# Reshaping a nanobody against an acyl carrier protein

The target is an acyl carrier protein from Nannocystis.

Target sequence: MKSAAEIRDWMVDYLANNLRIERAAIDPSTRLDDYGMQSILAAAMTRDLQDYVGFELPQNIAARHPTIDALAQALADPSLQT

Starting nanobody, numbered sequentially along its chain: EVQLQASGGGLVQAGGSLRLSCAASGSVLKIVIMAWYRQSPGKERELVAKSEPDGITYADSVKGRFTISNDAAKNTVDLQMNSLKPEDTAVYYCNALILYYKGSGKKLKNVWGQGTQVTVSS

Modelled complex:
């Protein structure tokens, strides 16, 4: 079971590695759609995040929780895990 | 902060060429992702070309005719458009994910340029 902090750190690391920039440049409070992630990279990140947390992401969860921080907190909800 | 300015649009005959340029200004460190989109009247905005750290993607309708490139020295993202067709007529928008200085730190921001009209006459 992943904590909100673990999920947040995973997403920060994922973006930093794939964008080839330092972790400190990733602000967890910035909206994800402000990064322009409407591409194949965004789809790949969603699949890899699902593999990391161990469940399919609920419909519209990223739209309802649009920052790294908010999404990580939402995904740490025990009710999402079987 | 950071801004993008698109230029290079205009009127051209079918079969001709244009080069669009998109200049980043402000405290720019690096253009991380760069893209060109276009929108024709009555249609949705569509991706034309995108350059990411892992590679370049082109829309099927422009493959072999258009080339996206960047000039890190000038902080520009260019779109070379060859063999233009009337159906390439649209407003072209540049978009970039930019790493920049804000205060003592480094930040990312997705920035849109204003559109530049490209018109291809038959």
């Amino acid at each position: 079971m992943k904590s909100a902090a673990e999920i947040r750190d995973w997403m920060v690391d994922y973006l930093a590695n794939n964008l080839r920039i330092e972790r400190a440049a990733i602000d967890p409070s910035t909206r994800l759609d402000d990064y322009g992630m409407q591409s194949i990279l965004a789809a790949a990140m969603t699949r890899d995040l699902q593999d990391y947390v161990g469940f399919e992401l609920p419909q519209n969860i990223a739209a309802r929780h649009p920052t790294i921080d908010a999404l990580a907190q939402a995904l740490a909800d025990p009710s999402l895990q079987t | 902060e950071v801004q993008l300015q698109a230029s290079g649009g205009g009127l051209v005959q079918a079969g001709g060429s244009l080069r669009l340029s998109c200049a980043a200004s402000g405290s720019v460190l690096k253009i991380v992702i760069m893209a060109w989109y276009r929108q024709s009247p009555g249609k949705e905005r569509e991706l034309v070309a995108k350059s990411e750290p892992d590679g370049i993607t082109y829309a099927d309708s422009v493959k072999g005719r258009f080339t996206i490139s960047n000039d890190a020295a000038k902080n520009t993202v260019d779109l070379q458009m060859n063999s233009l067709k009337p159906e390439d007529t649209a407003v072209y928008y540049c978009n970039a994910l930019i790493l920049y200085y804000k205060g003592s730190g480094k930040k990312l921001k997705n920035v849109w340029g204003q559109g530049t009209q490209v018109t291809v006459s038959s």

All structures and binding outcomes here are computed predictions, not measurements.

## The CDR2 and CDR3 loops

The first mutant, P53V with L108V, leaves the nanobody's predicted hold on the target about as it was. In CDR2, V53 rests against target L19 and R20 as the proline does, but without the backbone hydrogen bond to R20. In CDR3, the shorter V108 still reaches target I21 and Y35, while the neighboring binder lysines lose their salt bridges. The starting design remains the reference, the best design so far, on which each new mutant is built.

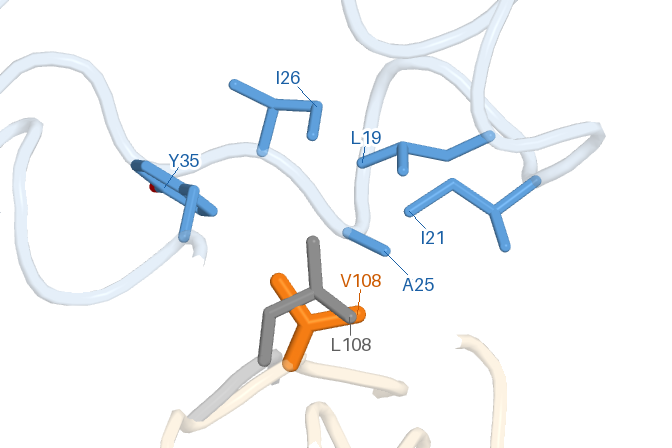
L108V is shown with the old side chain in gray, the new one in orange, and target L19, I21, A25, I26 and Y35 in blue. Here and below, any dashes link polar atoms that lie close in one sampled model; some don't hold up in repeat predictions, and the text doesn't count them.

If K50T goes ahead in CDR2, the reference is expected to be roughly matched as a binder. The short threonine gives up the lysine's hydrogen bond to target S39 and finds no steady replacement, which suggests that bond is worth little. The mutation is set aside.

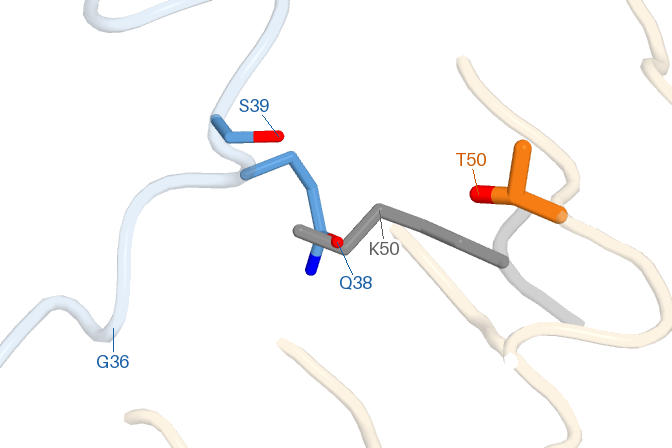
K50T is shown beside target G36, Q38 and S39.

## CDR1 away from the contact surface

With L29S and M34S together, predicted affinity improves. Neither CDR1 position has a steady target contact before or after, and binder N110 loses its backbone hydrogen bond to target D34 and its contact with target G36. The contacts do not explain the gain. Both serines enter the reference.

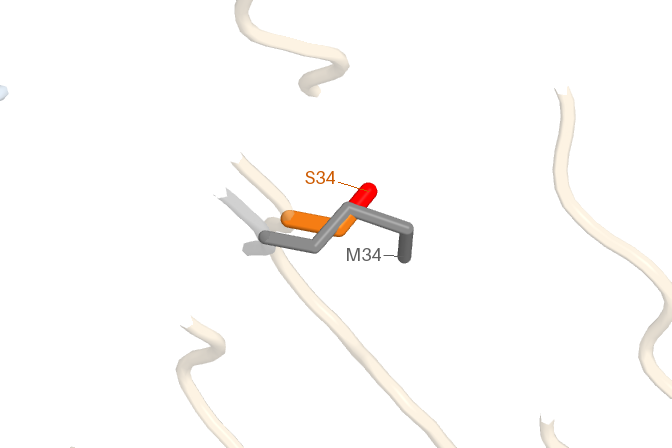
M34S is shown with no target residue close enough to draw.

## CDR2 and the target's I40 region

The K50T and D54A mutant is predicted to bind more avidly than the reference. Binder position 50 shifts from grazing target I40 to grazing Q38, while position 54 trades a salt bridge with target R20 for nonpolar contact with I40. Binder E52 also gains a hydrogen bond to the backbone of target L41. A close fit here may be worth more than the charge pair, though D54A is never tested alone. Both mutations are kept.

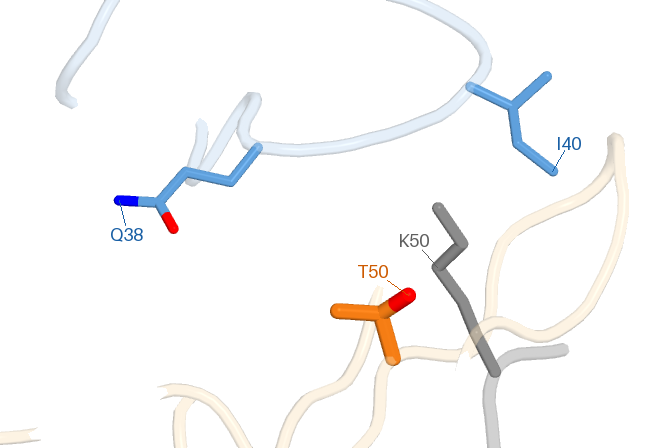
K50T is shown with target Q38 and I40.

Combining E52G in CDR2 with N110E in CDR3 leaves the modelled hold far looser, and the nanobody can no longer be placed reliably. In the reference, E52 hydrogen-bonds to target S39 and the backbone of I40 and L41, which glycine has no side chain to reach. N110E puts a negative charge beside the acidic target D34. Either could be responsible, and neither is kept.

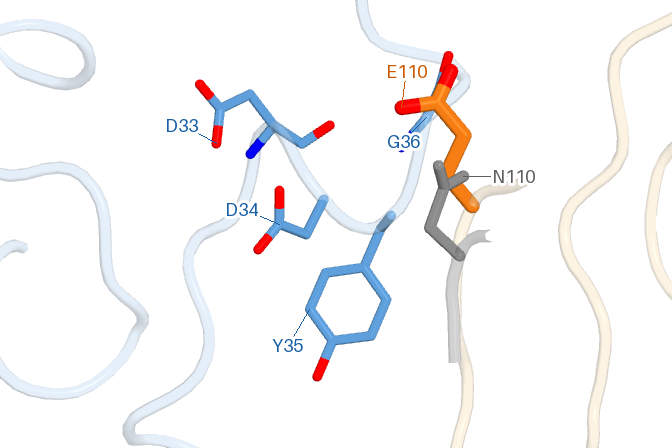
N110E is shown near target D33, D34, Y35 and G36.

If A54E goes ahead, the reference is predicted to remain the better binder. Alanine sits snugly against target I40, whereas glutamate only skims target Y14, N18, I40, L41 and A44. This largely nonpolar patch seems to suit a small methyl group better than an acid, consistent with the gain that accompanies D54A.

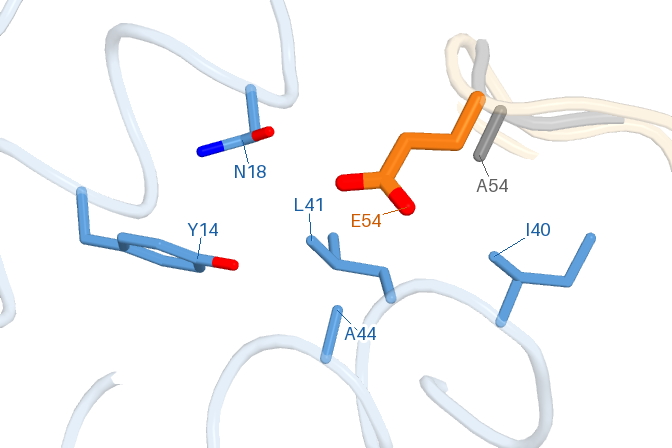
A54E is shown among target Y14, N18, I40, L41 and A44.

For V32M in CDR1 plus E52I in CDR2, predicted affinity is severely compromised. No dependable bound arrangement emerges, so the only clues are the old contacts: V32 lies against target L19, and E52 bonds to the target's S39 to L41 stretch. An isoleucine side chain cannot accept hydrogen bonds, making it a suspect, but this pair alone cannot assign blame.

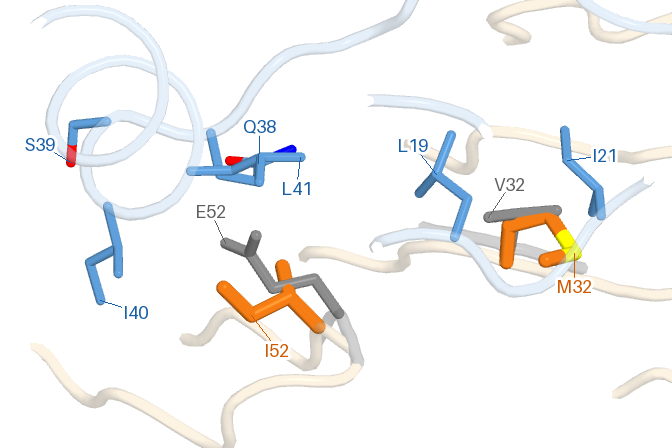
E52I and V32M are shown with target L19, I21, Q38, S39, I40 and L41.

## CDR3 near target A24 and Y35

The K107F mutant is expected to bind less avidly than the reference. The CDR3 lysine only brushes target A24, and phenylalanine finds no steady partner at all. A greasy ring may be poorly suited to this edge position, although so small a change in contacts explains little.

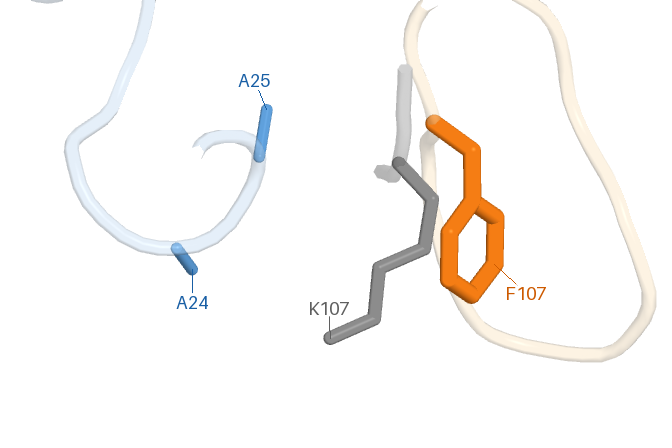
K107F is shown next to target A24 and A25.

T50P in CDR2 with L97M in CDR3 leaves the computed hold far looser, and the nanobody shifts on the target. P50 meets target I40 in place of threonine's light touch on Q38, and M97 adds target M37 to the existing Y35 contact. However, binder E52 loses its hydrogen bond to the target L41 backbone, as does binder K30 to the target R20 backbone. Proline may distort the strand leading to E52, but the two mutations are not separated. Both are dropped.

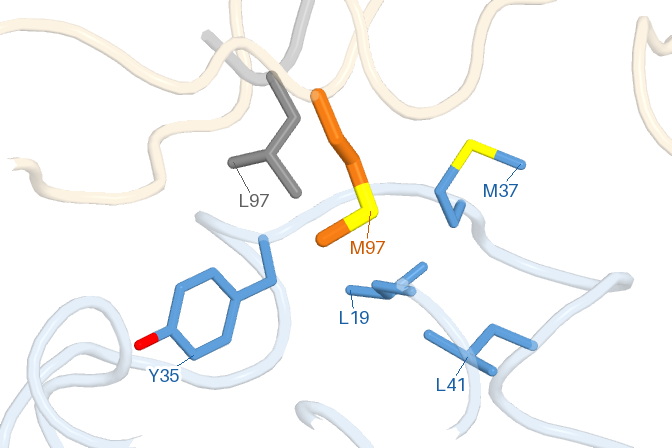
L97M is shown with target L19, Y35, M37 and L41.

## CDR1 and CDR2 beside target L19 and I40

If V32M goes ahead alone, the reference is predicted to be outperformed. The longer, flexible methionine still lies against target L19, but the nanobody settles differently. Binder I33 now meets target Y35 and L41, and binder K107 hydrogen-bonds to the backbone of target A24. These gains appear to outweigh losses such as the contact between binder P53 and target L19. V32M joins the reference, and its result points to E52I as the problem in their earlier pairing.

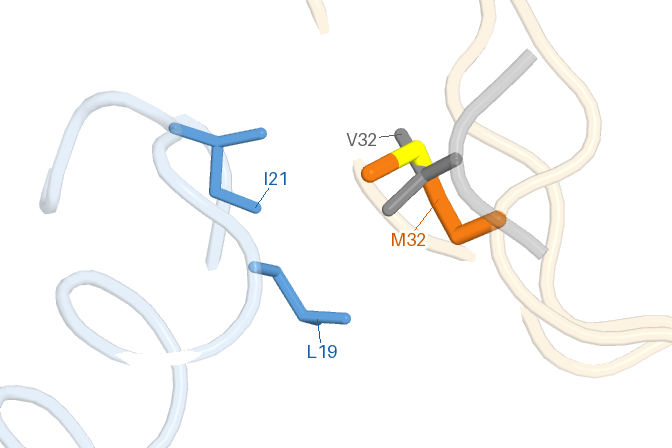
V32M is shown beside target L19 and I21.

With G55Q in CDR2, predicted affinity is compromised. Glutamine leans on target I40, which glycine hardly reaches, but binder A54 loses its own contact there, and binder I33 and N110 come away from target Y35. The added bulk seems to displace more useful packing than it supplies, so glycine stays.

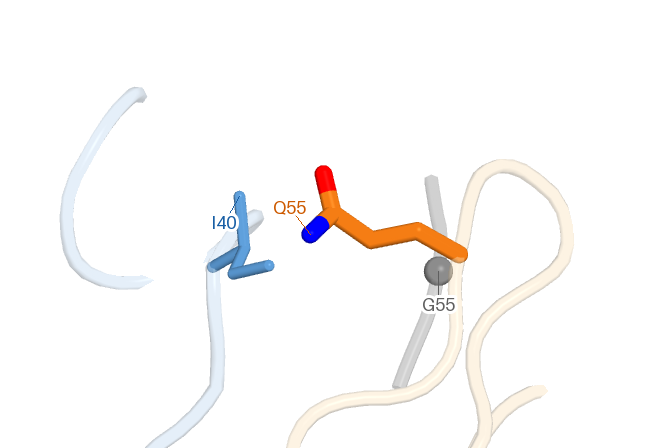
G55Q is shown with target I40.

## The nonpolar surface around target I21 and Y35

The N95I and L99F mutant is expected to bind far less avidly than the reference, and no reliable complex is found. Before these CDR3 mutations, N95 grazes target Y35 and L99 nestles against target I21. The rigid phenyl ring may not fit where leucine does, or losing the polar asparagine may unsettle the base of the loop. The pair cannot distinguish these possibilities.

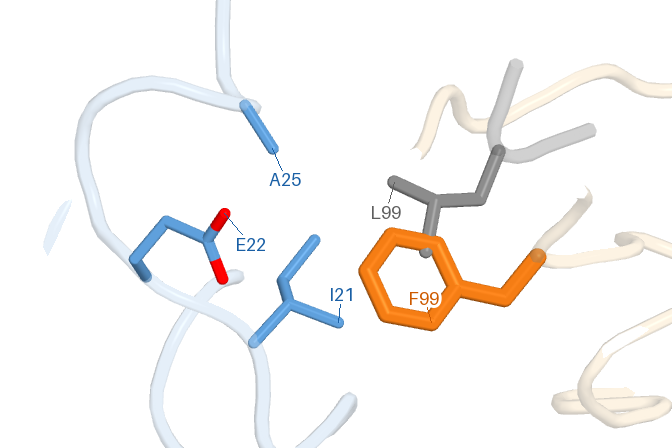
L99F is shown near target I21, E22 and A25.

I33L in CDR1 leaves the predicted hold looser. Isoleucine spans target Y35 and L41, whereas leucine keeps only Y35. The side chains have the same size and differ in where they branch, so shape probably matters here beyond simple hydrophobicity. I33 is retained.

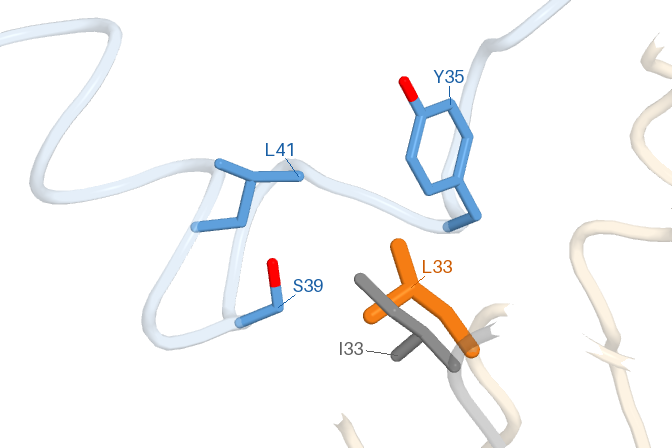
I33L is shown with target Y35, S39 and L41.

If L97M and L108N go ahead in CDR3, the reference is predicted to be the better binder by far. The mutant has no trustworthy placement. In the reference, L97 rests on target Y35, while L108 covers target I21 and forms a backbone hydrogen bond with target A25. Polar asparagine is plausibly a poor partner for I21. Still, L97M is also part of an earlier large loss and is never tested alone, so it remains a suspect.

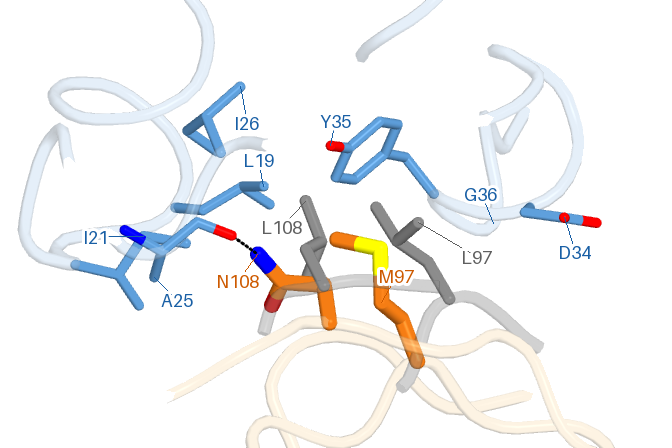
L108N and L97M are shown with target L19, I21, A25, I26, D34, Y35 and G36.

For L97I with K107R, predicted affinity is compromised. I97 loses the leucine's contact with target Y35 and only grazes target L32. Binder I33 also leaves Y35, though binder Y37 gains a hydrogen bond to that residue's backbone. R107 stays against target A25 but exchanges the bond to the A24 backbone for a salt bridge with target D27. The new polar contacts apparently fail to repay these losses, and neither mutation is kept.

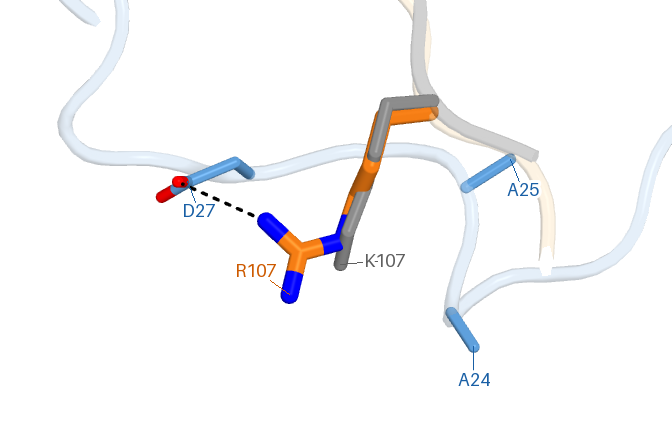
K107R is shown beside target A24, A25 and D27.

## CDR2 beside target Q38 and S39

The T50Q mutant is predicted to bind less avidly than the reference. Threonine lightly touches target Q38, while the longer glutamine presses against target S39. It may crowd the site that binder E52 uses, but the contacts do not establish a cause. Threonine stays.

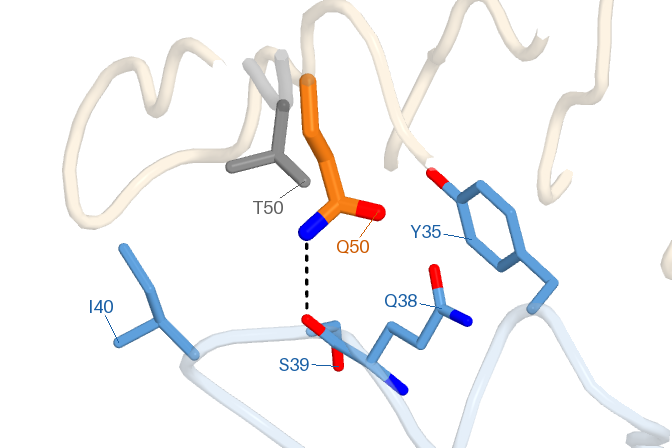
T50Q is shown with target Y35, Q38, S39 and I40.

## The whole interface

The best design overall carries L29S, V32M, M34S, K50T and D54A. It is predicted to bind far better than the starting nanobody, with moderate confidence in the modelled interface.

Final sequence: EVQLQASGGGLVQAGGSLRLSCAASGSVSKIMISAWYRQSPGKERELVATSEPAGITYADSVKGRFTISNDAAKNTVDLQMNSLKPEDTAVYYCNALILYYKGSGKKLKNVWGQGTQVTVSS

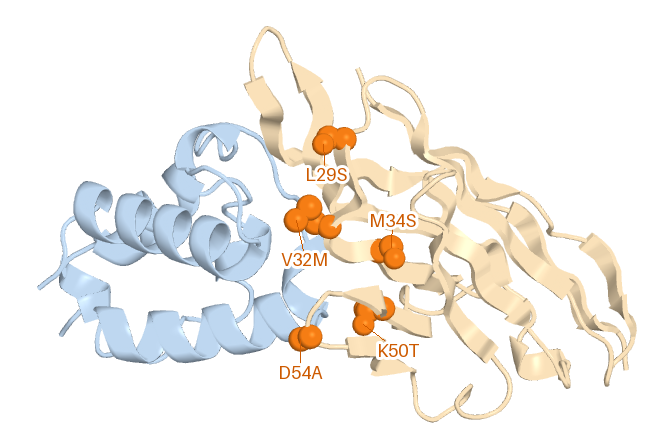
The final complex is shown with the target in pale blue, the binder in pale orange, and side chains that differ from the start as orange spheres.

Against this target, the predictions favor well-fitted aliphatic side chains over its nonpolar surface. Binder M32 covers target L19, binder I33 bridges target Y35 and L41, binder L97 supports the Y35 contact, and binder L99 and L108 meet target I21. Shape counts: methionine beats valine at 32, and isoleucine beats leucine at 33. The CDR3 leucines are only changed in pairs, so their individual roles are less certain, and valine appears tolerable at 108.

In CDR2, the predictions favor glutamate at 52 to hydrogen-bond with the backbone of target I40 and L41, surrounded by small residues: T50, A54 and G55. At binder position 107, they favor keeping lysine beside target A24 and A25. The serines at 29 and 34 help as a pair, for reasons the contacts do not reveal.

The changes to avoid are removing the acid at 52, placing one at 54, adding glutamine's bulk at 50 or 55, and putting phenylalanine at 107. Salt bridges at the rim look dispensable, and the predictions tend to disfavor a new contact that comes at the expense of packing around target Y35 or the hydrogen bonds of binder E52.